Client: The target is a DUF4298 domain-containing protein: MESEARIQAMENHADRVAALLTDFSKSLEAYAKSQAAVNKLSDYYGSEEWYRDFEVSNQGVLPSDLKCGVLSEDQVYNLLTDNYELAIRMLEIATQVIQNY

The starting antibody Fv, with heavy (HC) and light (LC) chains each numbered sequentially, is: VH: EVQLQESGPSLVKPSQTLSLTCSVTGDSVTSNHWSWIRKFPGNKLEYMGYINKRGGTLYHPSLKSRISITRDTSKNQYYLQLNSVTTEDTATYYCARRSKDYWGQGTSVTVSS VL: DIVLTQSPATLSVTPGDSVSLSCRASQSVGSYLHWYQQKSHESPRLLIKYASTSMSGIPSRFSGSGSGTDFTLSINSVETEDFGMYFCQQSNSRLTTFGGGTKLEIK

Co-folded model of the target and the binder:
Amino acid sequence: MESEARIQAMENHADRVAALLTDFSKSLEAYAKSQAAVNKLSDYYGSEEWYRDFEVSNQGVLPSDLKCGVLSEDQVYNLLTDNYELAIRMLEIATQVIQNY
Amino acid sequence: EVQLQESGPSLVKPSQTLSLTCSVTGDSVTSNHWSWIRKFPGNKLEYMGYINKRGGTLYHPSLKSRISITRDTSKNQYYLQLNSVTTEDTATYYCARRSKDYWGQGTSVTVSS
Amino acid sequence: DIVLTQSPATLSVTPGDSVSLSCRASQSVGSYLHWYQQKSHESPRLLIKYASTSMSGIPSRFSGSGSGTDFTLSINSVETEDFGMYFCQQSNSRLTTFGGGTKLEIK
């Protein structure tokens, strides 16, 4: 029946949307909580402490197994850039949702 | 638009010093970190090192005794100097910005008698 | 420095085959392992960042997995445009390093 097929298709859409909203809400909460860590990285990168740690790392006095990726050319820069671009994408999607409501 | 362009000799004799220039447009050499990368015959890549916004440098350990990366902020250029070259330094040399999404075209350097 | 060992060095396949490329790190790089493709006469293109995050515009047949020291780039149903060099790169240390590459070629 045409009505039966249409109802089934709409129920599948509803279940998919409900599941996606649940999963996204959890991720969005975690993302919001992570912004404190993002701010700490932003304050560190390019600071006096960052340059001091950079120079100390060149002196060979740090443990050889210490992670120093935050002193790399671009690890922190890329994380901050990825965060900014994600925020823009969120604004784009939110705008579309609001405009269609 | 950021653009990077390598320049320098295409042929260098063994034991001499290889000197390359990267000219940067669309960005300031003091506003970013800038790197040198080379690709050997056989397509192996080596990240040679970089210079940070304050002129501090970090080099690949195997090159540390003979590499120097410097810059000239008035010309908006940065430089590679590689001392005591051998035929094993034959490669295509690239300059690149930190995120490696802006690369120069590359310049081919042959080390040969 | 952190040494990345890629295997195999060359992988000869027919279009339509599915393949896996390996990258092994000499010490843990966490998830800071990235995959690049370089076709003949082109600049390297970033395919996968942070071990498994596909870049925008990369075909879904490309996927990455792994963490720590063992990483895999998978290509499901290789297409003729996929032939070329594939490199892994780590960014978990002060100095980034590249693997030696895997050449993907037509059988």

Consultant: Every structure and every effect on binding here is a computational prediction, not a measurement.

Client: Suppose the first trial swaps in HC R54K and R98S. Is that an upgrade?

Consultant: No, a predicted downgrade. HC Arg54 in CDR-H2 forms a salt bridge with target Glu48 and rests against Tyr51, whereas lysine finds no steady partner here. In CDR-H3, little HC Ser98 still meets target Tyr77 but loses arginine's contacts with Tyr45, Glu73 and Asp74.

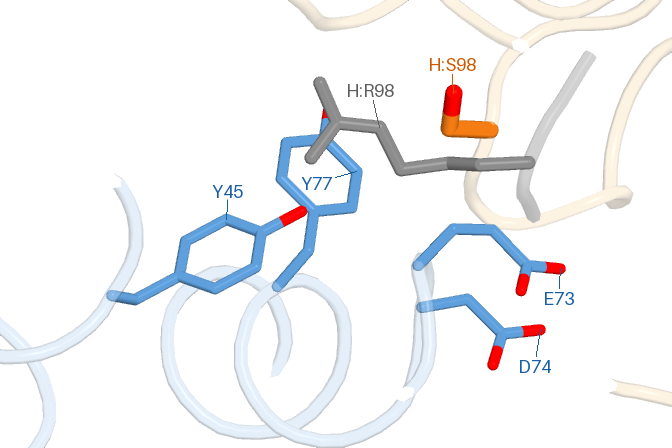
HC R98S is shown with the old side chain gray, the new one orange, and target Tyr45, Glu73, Asp74 and Tyr77 blue. In every panel, a dashed line is a polar contact in that particular model; some don't hold up in repeat predictions, and the text doesn't count them.

Client: Do HC S35Y and R54L tend to improve or spoil binding?

Consultant: They are predicted to spoil it. No reliable pose emerges, so explanations are inferences: leucine cannot form a salt bridge with target Glu48, and tyrosine may crowd target Glu73.

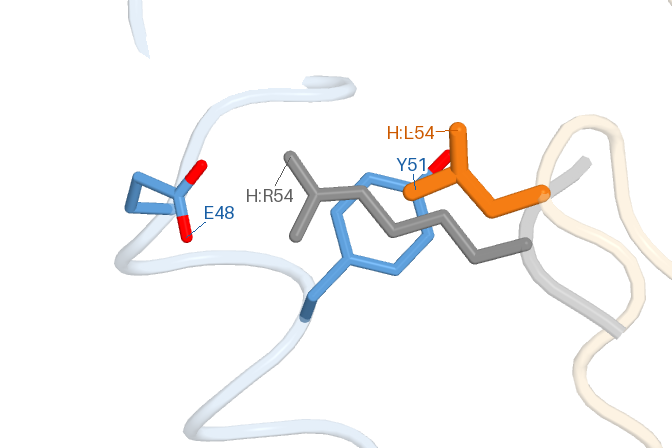
HC R54L is overlaid on the earlier pose beside target Glu48 and Tyr51.

Client: How's binding affected by HC K53L and S99I?

Consultant: Positively, by prediction, making this the baseline. Both positions only graze the target, before and after. Elsewhere, HC Ser35 gains a hydrogen bond to target Glu73 and LC Arg94 a backbone bond to target Cys68, though HC Lys100 loses its salt bridge to Glu73. The benefit may be indirect.

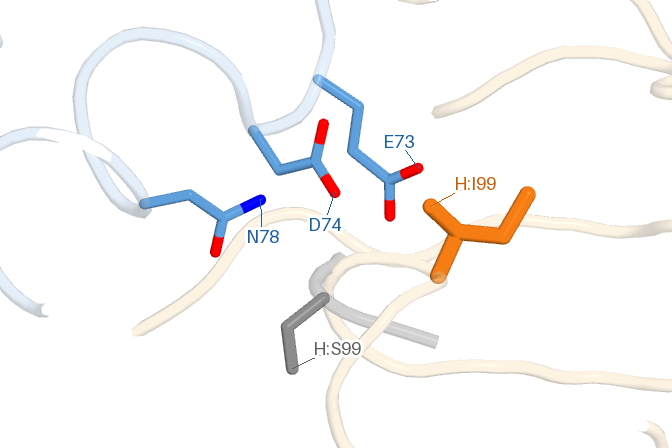
HC S99I appears with target Glu73, Asp74 and Asn78.

Client: Would HC N52F and R98V with LC S93Y be an upgrade?

Consultant: No, a large predicted downgrade, without a dependable pose. Valine cannot reproduce HC Arg98's hydrogen bond to target Tyr45. The new rings might also crowd target Trp50 and Tyr51, where HC Asn52 sits, or Cys68, near LC Ser93.

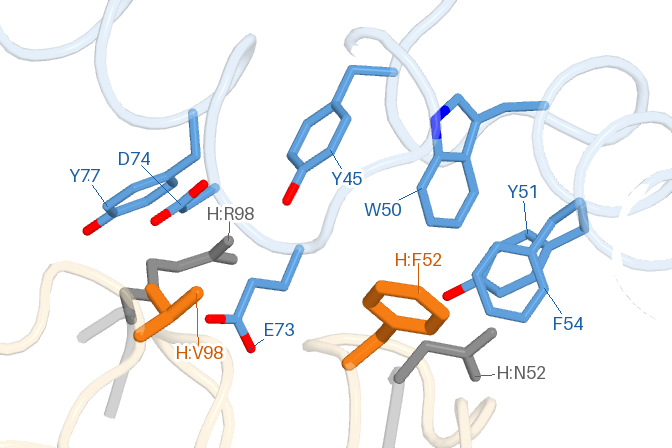
HC R98V and N52F appear with target Tyr45, Trp50, Tyr51 and Glu73.

Client: Do HC R98S and LC N92Y improve binding or spoil it?

Consultant: They are expected to spoil it badly. The pose is uncertain, but the side-chain hydrogen bonds from HC Arg98 to target Tyr45 and from LC Asn92 to target Lys67 are plausible casualties.

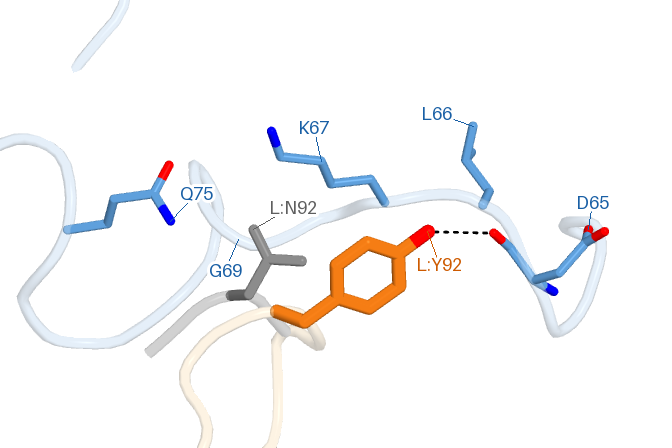
LC N92Y is shown with target Lys67, Gly69 and Gln75.

Client: How's binding affected by HC L53Q with LC S91N and S93D?

Consultant: Positively, in the prediction, and all three join the baseline. HC Gln53 hydrogen-bonds to target Tyr51, which leucine's side chain cannot do. In CDR-L3, LC Asn91 keeps the backbone bond to target Gln75 and adds a hydrogen bond to Asp74, while LC Asp93 stays peripheral. The added polar contacts probably help, though no swap is isolated.

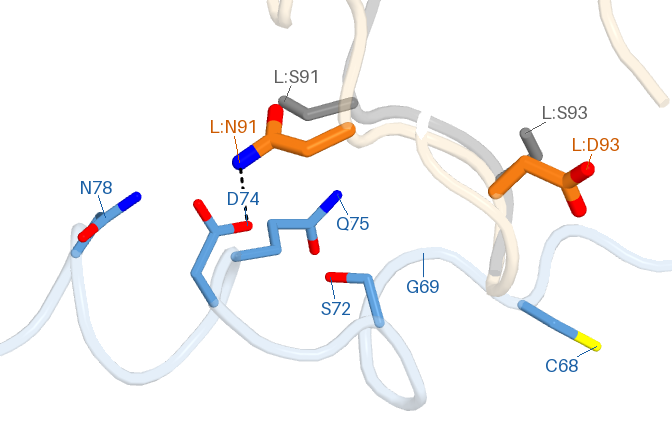
LC S91N and S93D appear with target Cys68, Ser72, Asp74 and Gln75.

Client: Suppose LC N92G and D93V go in. An upgrade?

Consultant: No, a steep computed downgrade, with no trustworthy pose. Both original residues touch the target only lightly in this baseline, so contacts explain little. Flexible glycine and branched valine may alter the loop's shape.

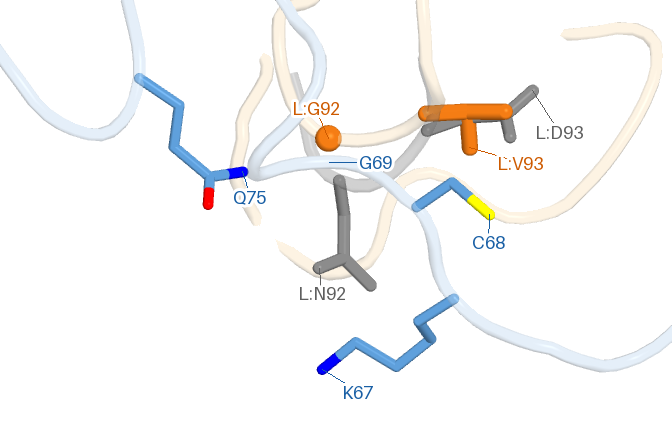
LC N92G and D93V are drawn with target Lys67, Cys68, Gly69 and Gln75.

Client: Do HC R98L and K100R tend to help or harm binding?

Consultant: They are predicted to help, and both enter the baseline. HC Leu98 gives up the hydrogen bond to target Tyr45 but lies against Glu73 and Asp74, its backbone bonding to Glu73 and Asn78. HC Arg100 keeps lysine's salt bridge to target Asp82, adds one to Glu85, and packs against Tyr77 and Thr81. Its broad charged tip seems suited to spanning two acids on a helix.

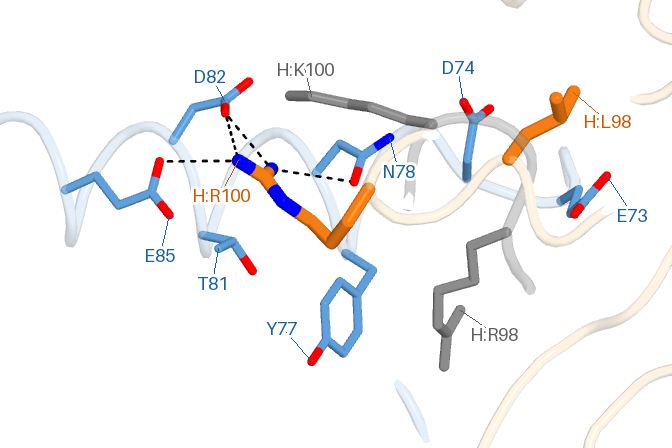
HC R98L and K100R appear with target Glu73, Asp74, Asn78, Asp82 and Glu85.

Client: How's binding affected by HC R97V with LC Y32R and Y50I?

Consultant: Very negatively, as modelled. LC Arg32 loses tyrosine's packing against target Leu79 and brings positive charge near target Lys67, probably causing repulsion. LC Ile50 still packs but cannot hydrogen-bond to target Asp82. HC position 97 remains marginal to the interface.

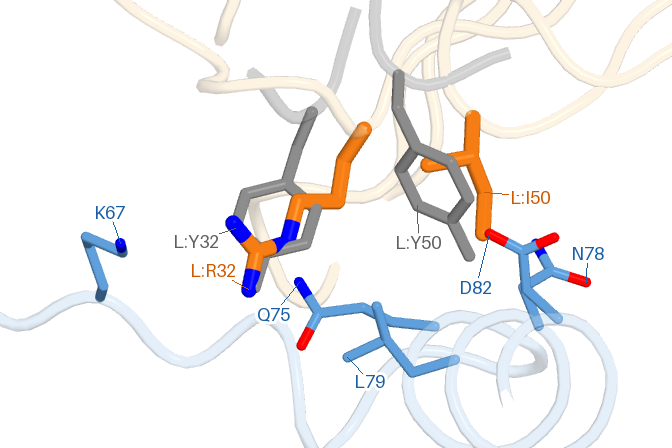
LC Y50I and Y32R are shown with target Lys67, Gln75, Leu79 and Asp82.

Client: Would LC Y32P and R94N be an upgrade?

Consultant: No, a major predicted downgrade. LC Pro32 loses the ring's packing against target Gln75 and Leu79. LC Asn94 retains several of arginine's contacts but drops the hydrogen bonds to target Asn58 and the Ser57 backbone, presumably for lack of reach.

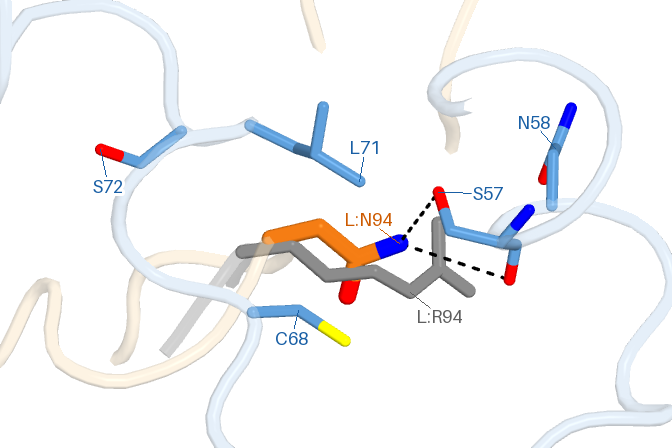
LC R94N appears with target Ser57, Asn58, Cys68 and Leu71.

Client: Do HC N32H and Y50V improve or spoil binding?

Consultant: They spoil predicted binding severely. HC His32 gains packing against target Tyr77. However, HC Tyr50 covers target Phe54, Ser72 and Glu73 and hydrogen-bonds to the Leu71 backbone, while valine keeps only the Glu73 contact. Losing both ring and hydroxyl likely outweighs the gain.

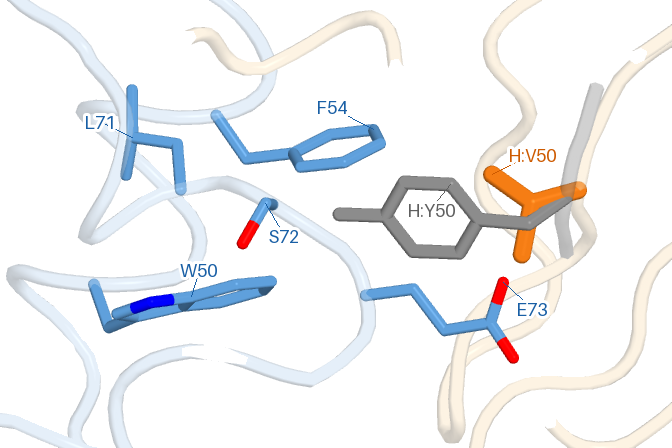
HC Y50V is drawn with target Phe54, Leu71, Ser72 and Glu73.

Client: How's binding affected by HC R54V and R100N?

Consultant: Very negatively, by prediction. HC Val54 still meets target Tyr51, and HC Asn100 merely brushes target Tyr77. Their salt bridges to target Glu48, Asp82 and Glu85 are gone, suggesting that charge pairing matters here.

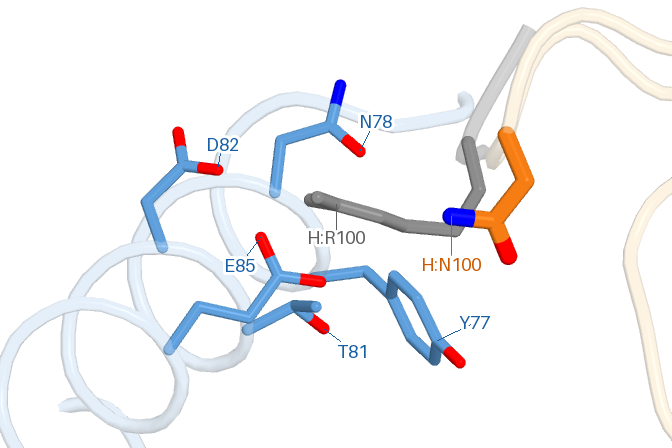
HC R100N appears with target Tyr77, Asp82 and Glu85.

Client: Suppose a trial combines HC Y50E and R54I with LC Y50Q. An upgrade?

Consultant: No, a large computed downgrade. HC Glu50 replaces a ring with negative charge beside target Glu73, a likely repulsion. HC Ile54 forfeits the bridge to target Glu48, and LC Gln50 loses tyrosine's hold on target Leu79 and Asp82.

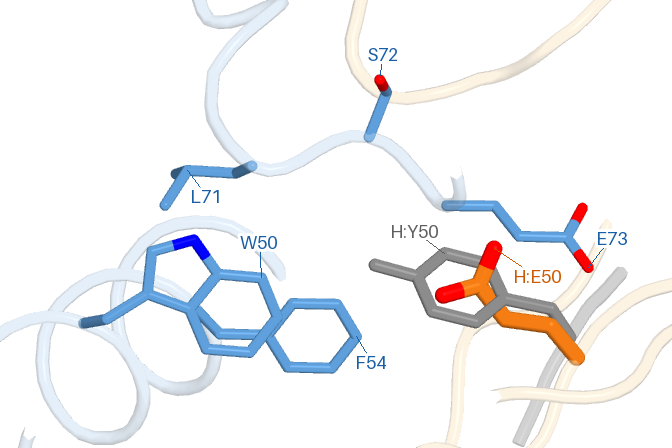
HC Y50E is shown with target Phe54, Leu71 and Glu73.

Client: Do HC L98V and LC Y50R tend to improve binding or spoil it?

Consultant: They are expected to spoil it greatly. HC Val98 still packs but lacks leucine's backbone bonds to target Glu73 and Asn78. LC Arg50 gains a salt bridge to target Asp82 while losing the packing against Leu79 and Asp82. An extra charge pair apparently cannot repay those losses.

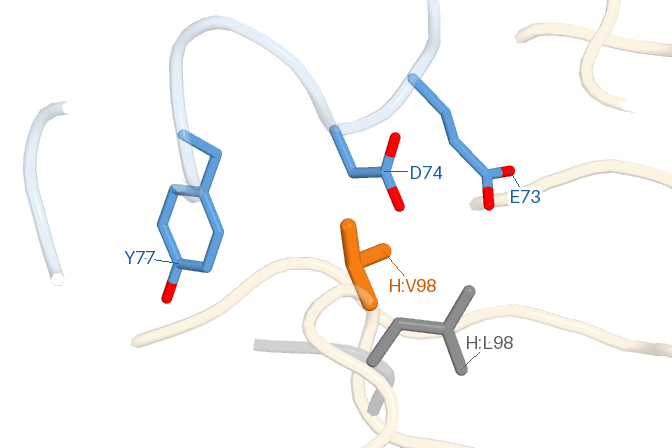
HC L98V appears with target Glu73, Asp74 and Tyr77, the old binder overlaid on the new pose.

Client: How's binding affected by HC N32D and LC Y32K?

Consultant: Very negatively, as computed, with no settled pose. HC Asn32 only skims target Tyr77, whereas LC Tyr32 rests on target Gln75 and Leu79. Lysine removes that ring and, like arginine earlier, might repel target Lys67.

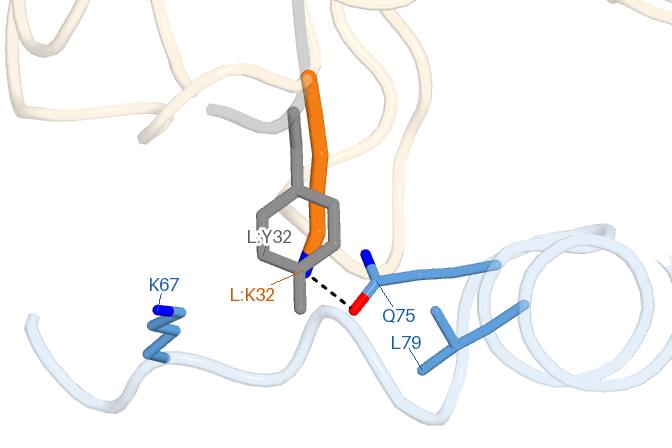
LC Y32K is drawn with target Lys67, Gln75 and Leu79.

Client: Would HC R54K with LC N92Y be an upgrade?

Consultant: No, a sharp predicted downgrade. This time HC Lys54 preserves the contacts with target Glu48 and Tyr51. LC Tyr92 trades a hydrogen bond to target Lys67 for packing and adds a backbone bond to Gln75, while HC Leu98 loses its hold on target Glu73. These shifts don't fully explain so large a drop.

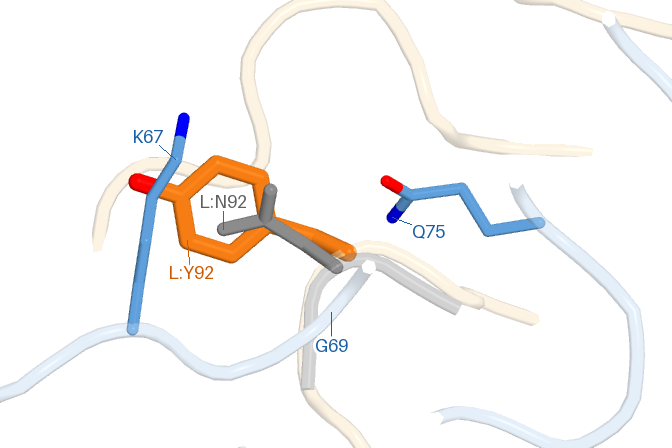
LC N92Y appears with target Lys67, Gly69 and Gln75.

Client: Do HC Y50D and L58K help or harm binding?

Consultant: They harm predicted binding greatly. HC Lys58 lies against target Phe54 as leucine does, but HC Asp50 loses tyrosine's packing and its bond to the target Leu71 backbone. The missing tyrosine is the likelier cause.

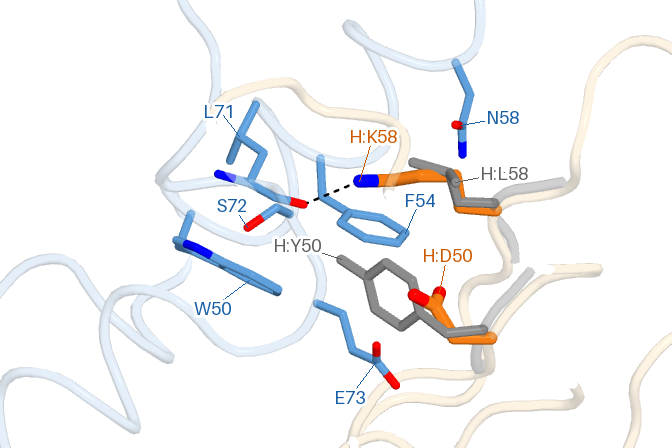
HC Y50D and L58K are shown with target Phe54, Leu71 and Glu73.

Client: Which design is best overall?

Consultant: The baseline from the eighth trial, predicted to bind far better than the start. It carries HC K53Q, R98L, S99I and K100R with LC S91N and S93D: VH: EVQLQESGPSLVKPSQTLSLTCSVTGDSVTSNHWSWIRKFPGNKLEYMGYINQRGGTLYHPSLKSRISITRDTSKNQYYLQLNSVTTEDTATYYCARLIRDYWGQGTSVTVSS VL: DIVLTQSPATLSVTPGDSVSLSCRASQSVGSYLHWYQQKSHESPRLLIKYASTSMSGIPSRFSGSGSGTDFTLSINSVETEDFGMYFCQQNNDRLTTFGGGTKLEIK

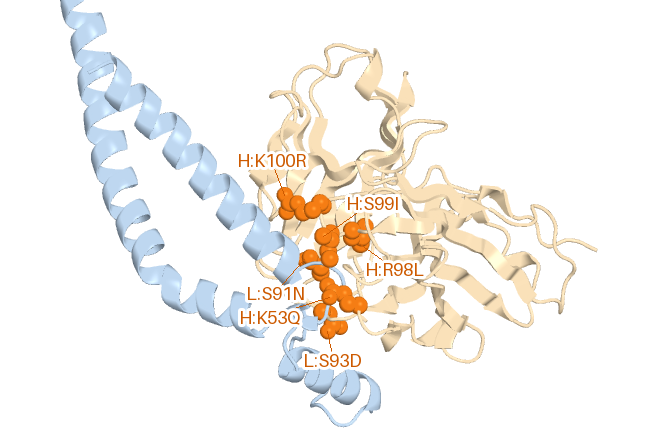
The final complex shows the target pale blue, the binder pale orange, and side chains differing from the start as orange spheres.

Client: What does this target want from a binder?

Consultant: The swaps come in groups, so individual preferences are inferred. The predictions favor arginines at HC 54, facing target Glu48, and HC 100, facing target Asp82 and Glu85, plus a long hydrogen-bond donor, LC Arg94, for target Ser57 and Asn58.

They favor tyrosines at HC 50, against target Phe54 and Glu73, and at LC 32 and 50, around target Leu79. HC Leu98 and Ile99 supply aliphatic packing near target Asp74. Small polar residues provide hydrogen bonds: HC Ser35 to target Glu73, LC Asn91 to target Asp74, and LC Asn92 to target Lys67.

They disfavor designs that replace those tyrosines or arginines, shrink HC 98 to serine or valine, put glycine or tyrosine at LC 92, or bring like charges near target Glu73 or Lys67.